The binder covers two helices and the short turn between them on a bacterial plasmid stabilization system protein. This surface offers a hydrophobic patch of valine and leucine side chains, bordered by acidic and polar residues.

Target sequence: MGERRVRWTETARRDLDAIVNSIAEDSVENALAVLERLRERAESLQVAAGRGRVVPELRGLDVLQYREVIEQPWRIVYRIEADHVLVMAVRDGRRELRSLLLERLVRS

The binder is an antibody Fv with this starting sequence: VH: QVQLQESGPGLVKPSQTLSLTCTVSGYSITGYYAWNWIRQHPGKGLEWIGYILYNGSTNYNPSLKSRVTISRDTSKNQFSLKLSSVTAADTAVYYCARLGGSDDYWGQGTLVTVSS VL: DVVMTQSPLSLPVTLGQPASISCRSSQSVVDSNGNDLLEWFQQRPGQSPRLLIYGGSNRASGVPDRFSGSGSGTDFTLKISRVEAEDVGVYYCYQSKKRTRTFGQGTKLEIK

Backbone model:
Amino acid sequence: MGERRVRWTETARRDLDAIVNSIAEDSVENALAVLERLRERAESLQVAAGRGRVVPELRGLDVLQYREVIEQPWRIVYRIEADHVLVMAVRDGRRELRSLLLERLVRS
Amino acid sequence: QVQLQESGPGLVKPSQTLSLTCTVSGYSITGYYAWNWIRQHPGKGLEWIGYILYNGSTNYNPSLKSRVTISRDTSKNQFSLKLSSVTAADTAVYYCARLGGSDDYWGQGTLVTVSS
Amino acid sequence: DVVMTQSPLSLPVTLGQPASISCRSSQSVVDSNGNDLLEWFQQRPGQSPRLLIYGGSNRASGVPDRFSGSGSGTDFTLKISRVEAEDVGVYYCYQSKKRTRTFGQGTKLEIK
Repeated sequence: MGERRVRWTETARRDLDAIVNSIAEDSVENALAVLERLRERAESLQVAAGRGRVVPELRGLDVLQYREVIEQPWRIVYRIEADHVLVMAVRDGRRELRSLLLERLVRS
Repeated sequence: QVQLQESGPGLVKPSQTLSLTCTVSGYSITGYYAWNWIRQHPGKGLEWIGYILYNGSTNYNPSLKSRVTISRDTSKNQFSLKLSSVTAADTAVYYCARLGGSDDYWGQGTLVTVSS
Repeated sequence: DVVMTQSPLSLPVTLGQPASISCRSSQSVVDSNGNDLLEWFQQRPGQSPRLLIYGGSNRASGVPDRFSGSGSGTDFTLKISRVEAEDVGVYYCYQSKKRTRTFGQGTKLEIK
């Protein structure tokens, strides 16, 4: 097996809901399409999960266990576990993320 | 592939509740789509009734909103329409449909007649 | 609600000739990305509707290239370059920009 199941934290699921709520004021159809793109990108981590780069904001702080893949403009932040990939956050890449990711990941 | 099929009584008495179920195969109703009910009166055009989203959120045609409930049963991969207090004016072919994006899937349609 | 107004409502066409159907919306159906949330459906006699055009101008899979969509914002057109016998039916425009979805009244295409 070279494949891991992809799982989502409750906070990552809430990130998706926030994205839907923001977009759906303009278009429910576009919000649904964005969710599907994000789901597909995250599911692709079932194989070759190491291909995502270490989150740069965290790398500079010597925090190396979190990686990301991009579905523009969104950043999908995840951690590789022994038997699964855990999606930790989905955030707009145009926003400052360092403080948010530190608070979320420290407050485990 | 994705298939939708309507089921339910073809005859409903006035003042009762019309109840239909759409059974979906080949795709989960928790997928990121809107799951629609649409009807067509005899010899007339299409009228959108409402949808239920992947997360259970609903939206209804304002002209029908006071009488419509759309719900789902994710364990059976089904979504359903209830239309209360029916009259002969609710006689129509009822369709379920997954709409949006570059493709569409419709049920075959089921005629519901409201008559004493 | 967004009112979708089609013109004409009845369209007799000679076989092999072009046909054109107009759809106007009472409000813009463009999302913030510039996408027109406007579809055209065809309903042949006795059948369920099927998608012809999505996003105002994109043909759905399996739709012949004699069908084309154009327009933007509030003003849209469906064209059939050469009408064939199988094109008989009713054509609907439909918007999904607003939560309350709406169809046009339908245009019945017939062969003269």

Numbering runs sequentially along each chain, and binder residues carry the label VH or VL, while target residues have none. All complexes are computed models, and all outcomes are predictions from them rather than measurements.

The starting Fv serves as the current lead. The first design makes VH Y54I, replacing a CDR-H2 tyrosine that rests against Leu32 and Leu35. The result is a large predicted loss, with no reliable binding pose. Isoleucine is hydrophobic, but probably cannot cover the leucines as the broad ring does.

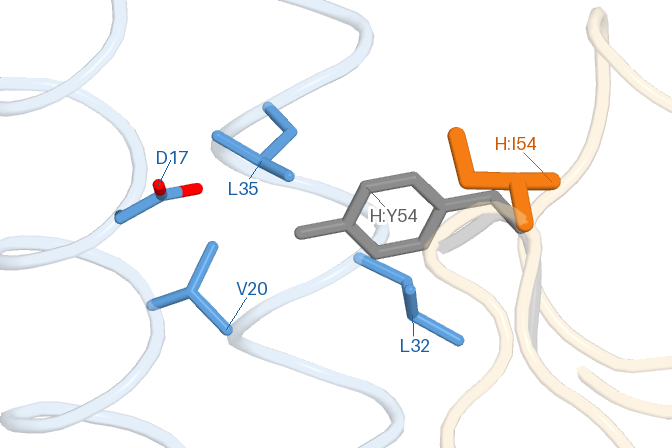
VH Y54I overlaid on the lead's pose, with the old side chain gray, the new one orange, and target Asp17, Val20, Leu32 and Leu35 blue. Throughout, dashed lines are the polar contacts of just the one model drawn; a bond that most other predictions lack is treated as absent in the text.

VH Y54M offers the same two leucines a flexible methionine. The modelled interaction gets much weaker and the pose is again uncertain, suggesting that flexibility does not make up for the ring.

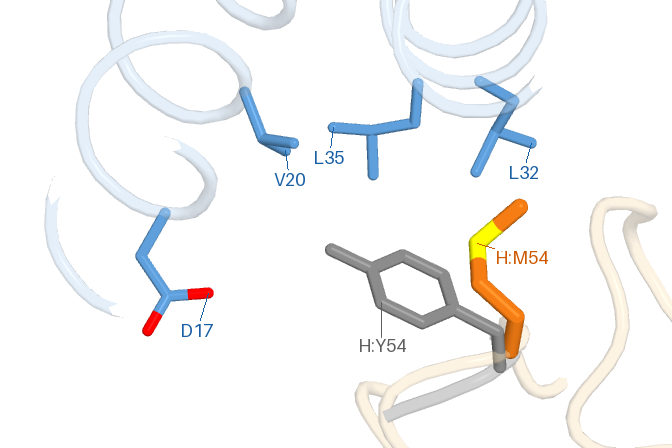
VH Y54M overlaid near Leu32 and Leu35.

VH Y33V and VH Y51V together shorten two tyrosines that only graze Leu32 and Val28, respectively. The pair is expected to reduce affinity sharply. No dependable complex emerges, and the two effects cannot be separated.

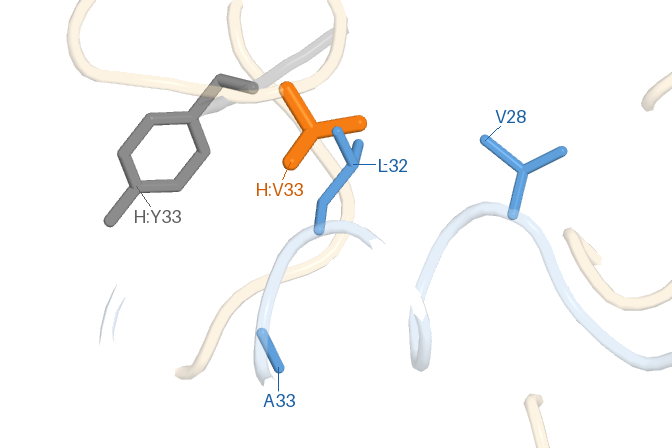
VH Y33V overlaid near Val28, Leu32 and Ala33.

VH Y33F removes just the hydroxyl from the ring that brushes Leu32. A large predicted loss follows, leaving the pose unresolved. So light a contact does not explain this; the hydroxyl may support the binder's own loop structure.

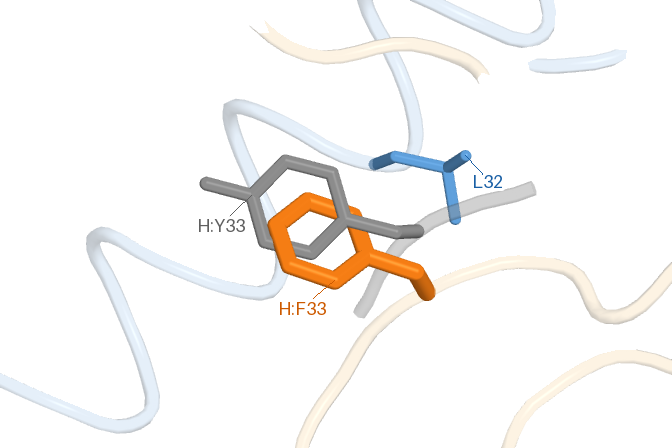
VH Y33F beside Leu32.

The next design combines VH Y54K, at the contact with Leu32 and Leu35, with VL D31S, which removes a negative charge close to Asp26. The modelled interaction weakens greatly and has no settled geometry. Lysine probably suits the leucines poorly, which could mask any relief of charge repulsion.

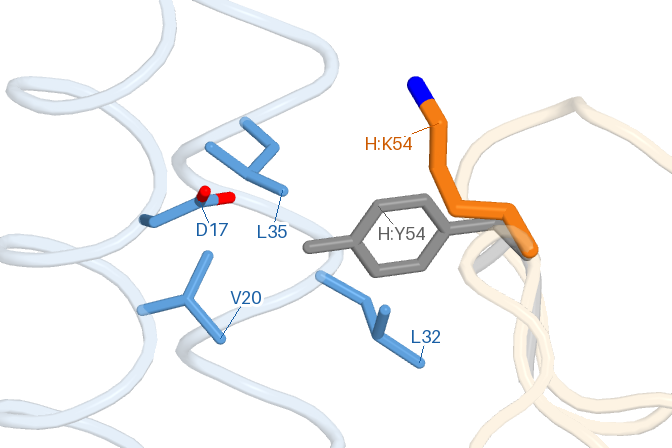
VH Y54K overlaid near Leu32 and Leu35.

VH Y51H puts a smaller, more polar ring where tyrosine skims Val28. This is expected to reduce affinity greatly, and the binder cannot be placed reliably. The faint contact offers little explanation, so the tyrosine may help shape the binding site.

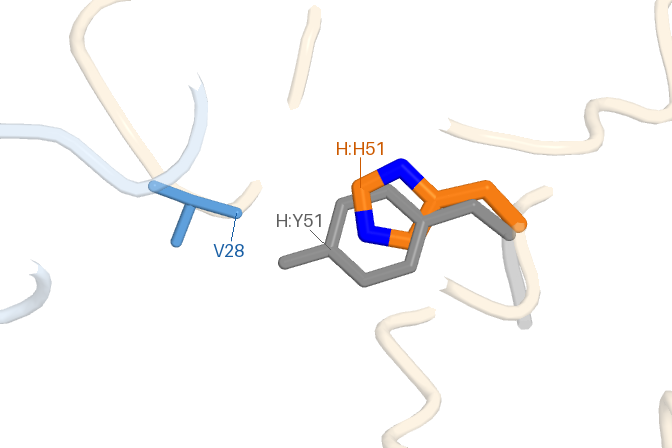
VH Y51H overlaid near Val28.

VL K97R and VL K98G change neighbouring lysines in CDR-L3. The first forms a salt bridge with Asp26 and a hydrogen bond to its backbone, while the second has no lasting target contact. The design brings a predicted gain and becomes the current lead.

VL Arg97 keeps both interactions, packs against Asp26 and also reaches the Glu25 backbone, while VL Gly98 makes a backbone-to-backbone hydrogen bond with Asp26. Elsewhere, VH Asn55 bonds to Asp17, VL Arg99 bonds to the Asn21 backbone and VL Leu37 meets Ser27, although VL Ser96 and VL Arg101 stop packing against Glu29. Arginine's extra donors and glycine's freedom plausibly fit the loop to the turn, but neither can be credited alone.

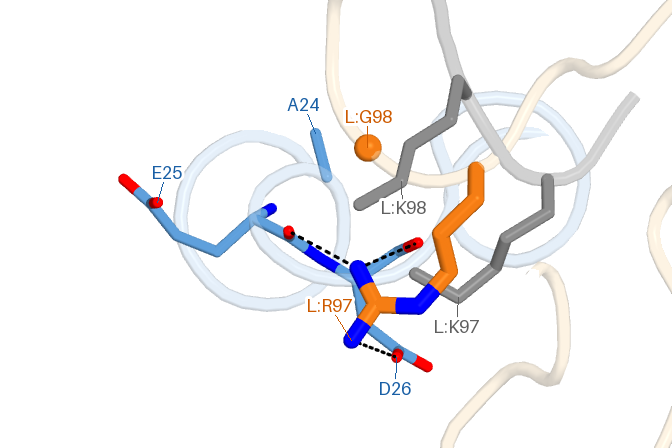
VL K97R and VL K98G beside Ala24, Glu25 and Asp26.

VL G98A adds a methyl group to the residue whose backbone bonds to Asp26. The predicted loss is large, with no trustworthy pose. The loop's new arrangement may need a close approach or backbone angles that only glycine allows.

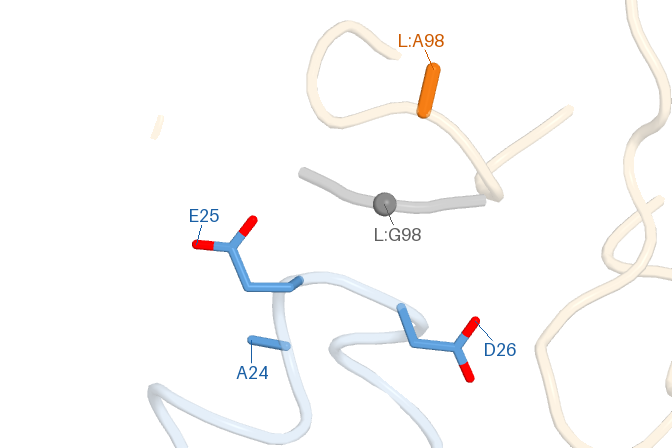
VL G98A overlaid near Ala24, Glu25 and Asp26.

VH L53I reshapes a contact with Val28, while VL R99L replaces an arginine that hydrogen-bonds to Asn21, lies against Ala24 and pairs with Glu25. Predicted affinity is about unchanged, so the current lead stays. VH Ile53 touches both Val28 and Leu32, VL Leu99 only grazes Ala24 and Glu25, and VL Asp31 gains a hydrogen bond to Asn30. Gains and losses may cancel.

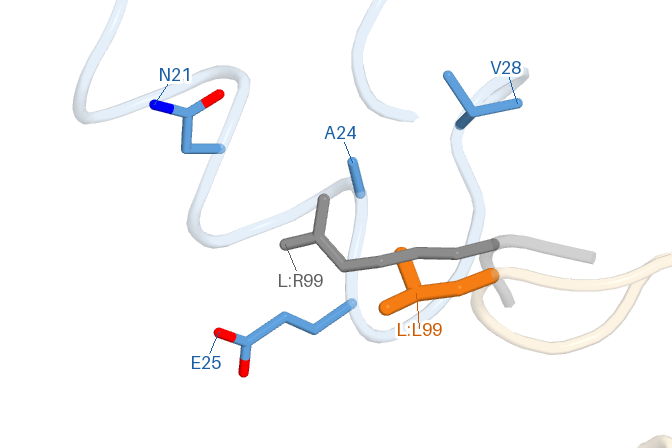
VL R99L beside Asn21, Ala24, Glu25 and Val28.

VH A34L enlarges a CDR-H1 alanine that scarcely reaches Leu32. The modelled interaction gets stronger, and the mutation is carried forward. VH Leu34 packs against Val28 and Glu29, probably filling spare room. That apparently outweighs the loss of the hydrogen bonds from VH Asn55 to Asp17 and from VL Arg99 to the Asn21 side chain.

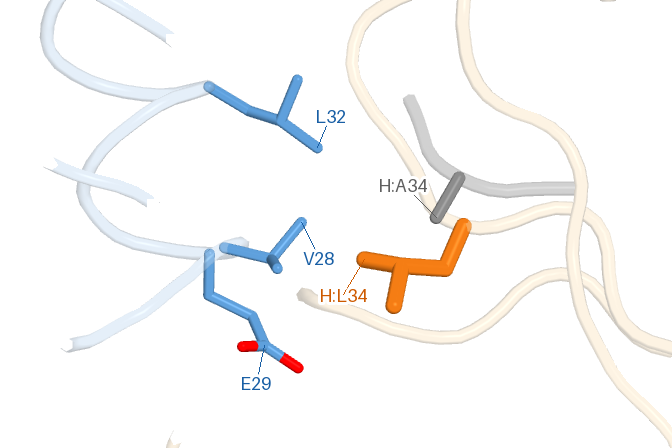
VH A34L beside Val28, Glu29 and Leu32.

VH Y54R exchanges the tyrosine on Leu32 and Leu35 for arginine. Affinity is expected to fall steeply, and no clear pose remains. Arginine has a flat end group, but its charge likely makes it a poor substitute on this nonpolar patch.

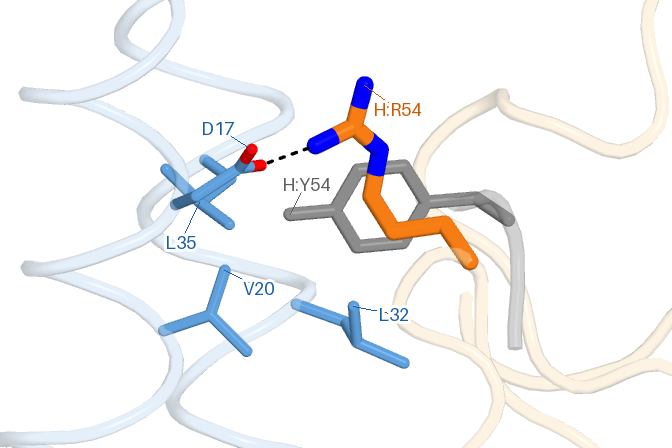
VH Y54R beside Asp17, Val20, Leu32 and Leu35.

VH L34K places a positive charge where leucine meets Val28 and Glu29. The modelled interaction becomes far weaker, without a reliable pose. Although Glu29 is near, burying the lysine probably costs more than a salt bridge could repay.

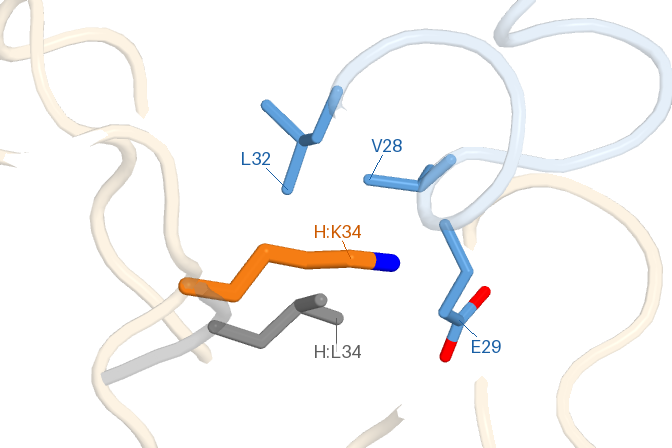
VH L34K overlaid near Val28, Glu29 and Leu32.

VL L37Y and VL G98N alter the leucine against Ser27 and the glycine bonded to Asp26. Together they give a large predicted loss and an ill-defined complex. Losing glycine could be enough, as the alanine mutation suggests, so the tyrosine's effect is unknown.

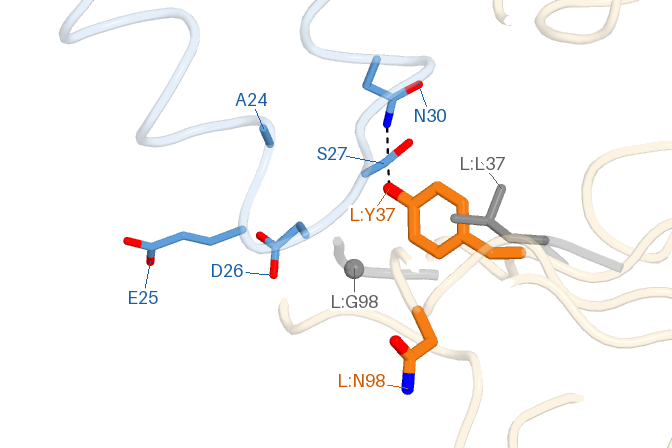
VL L37Y and VL G98N beside Asp26, Ser27 and Asn30.

VH Y32W enlarges a ring that lies on Leu35 and Glu36 and hydrogen-bonds to Arg39, while VL G98Y adds bulk beside Asp26. This design is expected to reduce affinity severely and yields no dependable pose. The missing glycine is again a likely cause, and tryptophan cannot be judged separately.

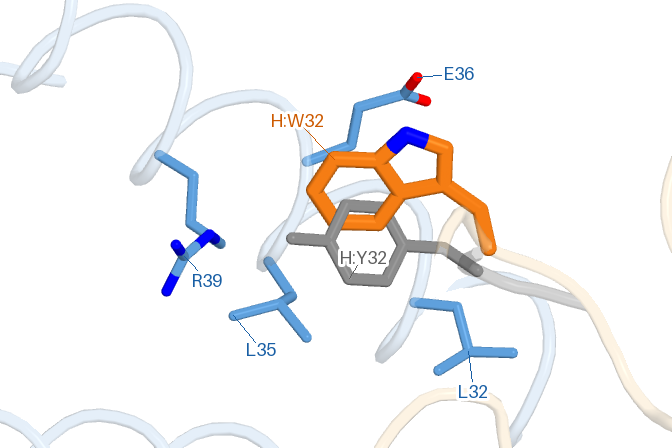
VH Y32W overlaid near Leu35, Glu36 and Arg39.

VH G101N changes a CDR-H3 glycine with no persistent target contact, and VL L37R replaces the leucine against Ser27. The modelled interaction stays about level, and the pair is not adopted. Both new residues turn to Glu29, VH Asn101 by packing and VL Arg37 through a salt bridge. VL Asp31 bonds to Asn30 and VL Arg99 to the Asn21 side chain, so added contacts need not bring a predicted gain.

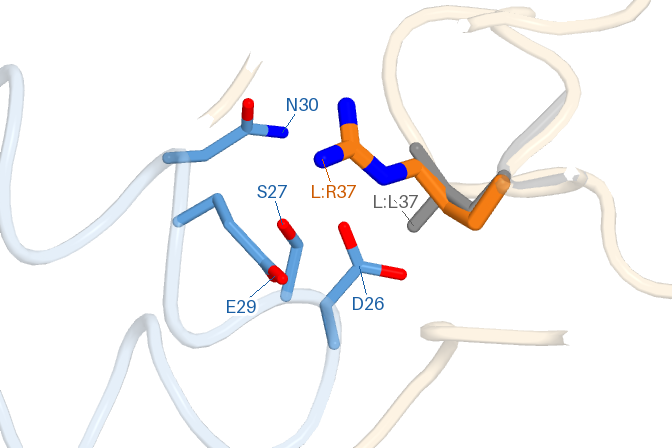
VL L37R beside Asp26, Ser27, Glu29 and Asn30.

VL R99S shortens the arginine that bonds to the Asn21 backbone and rests on Ala24. The outcome is a predicted loss. Serine merely brushes Val28 and seems too short to hold those contacts. Leucine also gave them up, but came with a second mutation that may have compensated.

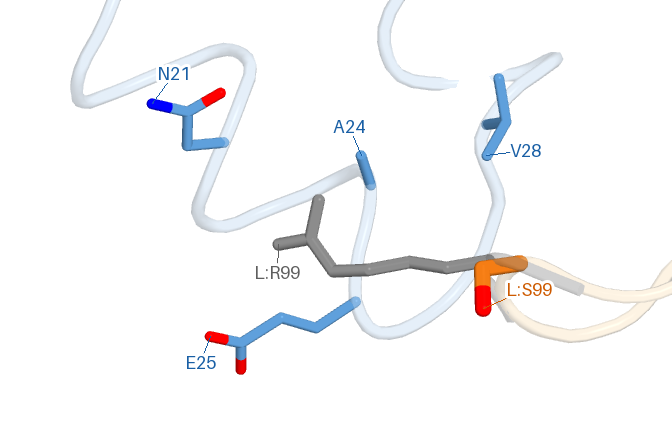
VL R99S beside Asn21, Ala24, Glu25 and Val28.

VL L37R now replaces the leucine against Ser27 on its own. It is expected to enhance affinity and joins the current lead. VL Arg37 hydrogen-bonds to Asn30, VH Leu34 extends its packing to Leu32, and VH Asn55 packs against and bonds to Asp17. A long hydrogen-bond donor plausibly suits this polar edge. The earlier pairing suggests that VH G101N offsets the benefit, perhaps by changing how the arginine sits.

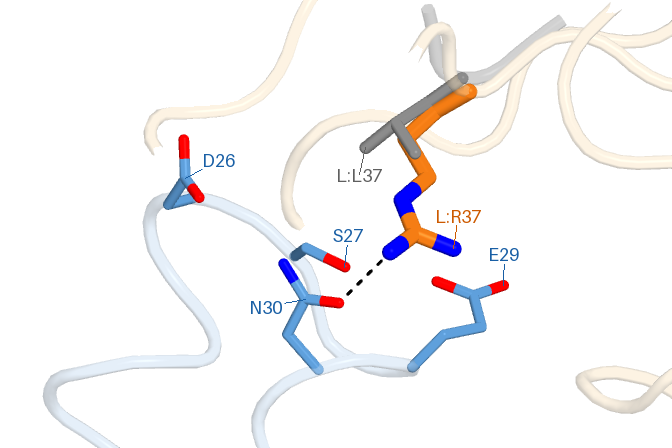
VL L37R beside Ser27, Glu29 and Asn30.

This design is the best overall. It carries VH A34L with VL L37R, K97R and G98 in place of lysine (K98G), and shows a large predicted gain over the start, with a confidently modelled interface.

Final sequence: VH: QVQLQESGPGLVKPSQTLSLTCTVSGYSITGYYLWNWIRQHPGKGLEWIGYILYNGSTNYNPSLKSRVTISRDTSKNQFSLKLSSVTAADTAVYYCARLGGSDDYWGQGTLVTVSS VL: DVVMTQSPLSLPVTLGQPASISCRSSQSVVDSNGNDRLEWFQQRPGQSPRLLIYGGSNRASGVPDRFSGSGSGTDFTLKISRVEAEDVGVYYCYQSRGRTRTFGQGTKLEIK

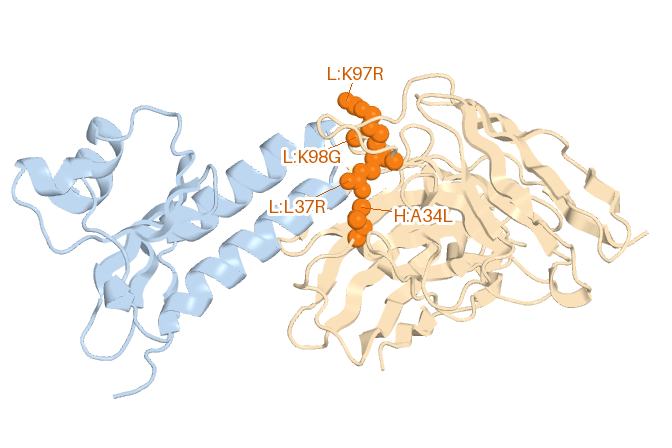
The final complex, with the target pale blue, the binder pale orange and the side chains that differ from the start as orange spheres.

On the hydrophobic patch, the predictions favour aromatic and aliphatic side chains from VH. VH Tyr54 covers Val20, Leu32 and Leu35 and, like VH Asn55, hydrogen-bonds to Asp17. VH Tyr32 lies along Leu35, Glu36 and Arg39, VH Leu34 fits against Val28, Glu29 and Leu32, and VH Leu53 covers Val28.

Around the acidic turn, they favour hydrogen-bond donors and positive charge from VL. Asp26 is held by VL Arg97, VL Ser32 and the backbone of VL Gly98. VL Arg101 pairs with Glu29, VL Arg37 bonds to Asn30, and VL Arg99 reaches Asn21.

The predictions argue against aliphatic or charged replacements for VH Tyr54, lysine in place of VH Leu34, adding a side chain to VL Gly98 and trimming VL Arg99 to serine. They also favour keeping VH Tyr33 and VH Tyr51, where even conservative mutations bring large predicted losses despite minimal contact with the target.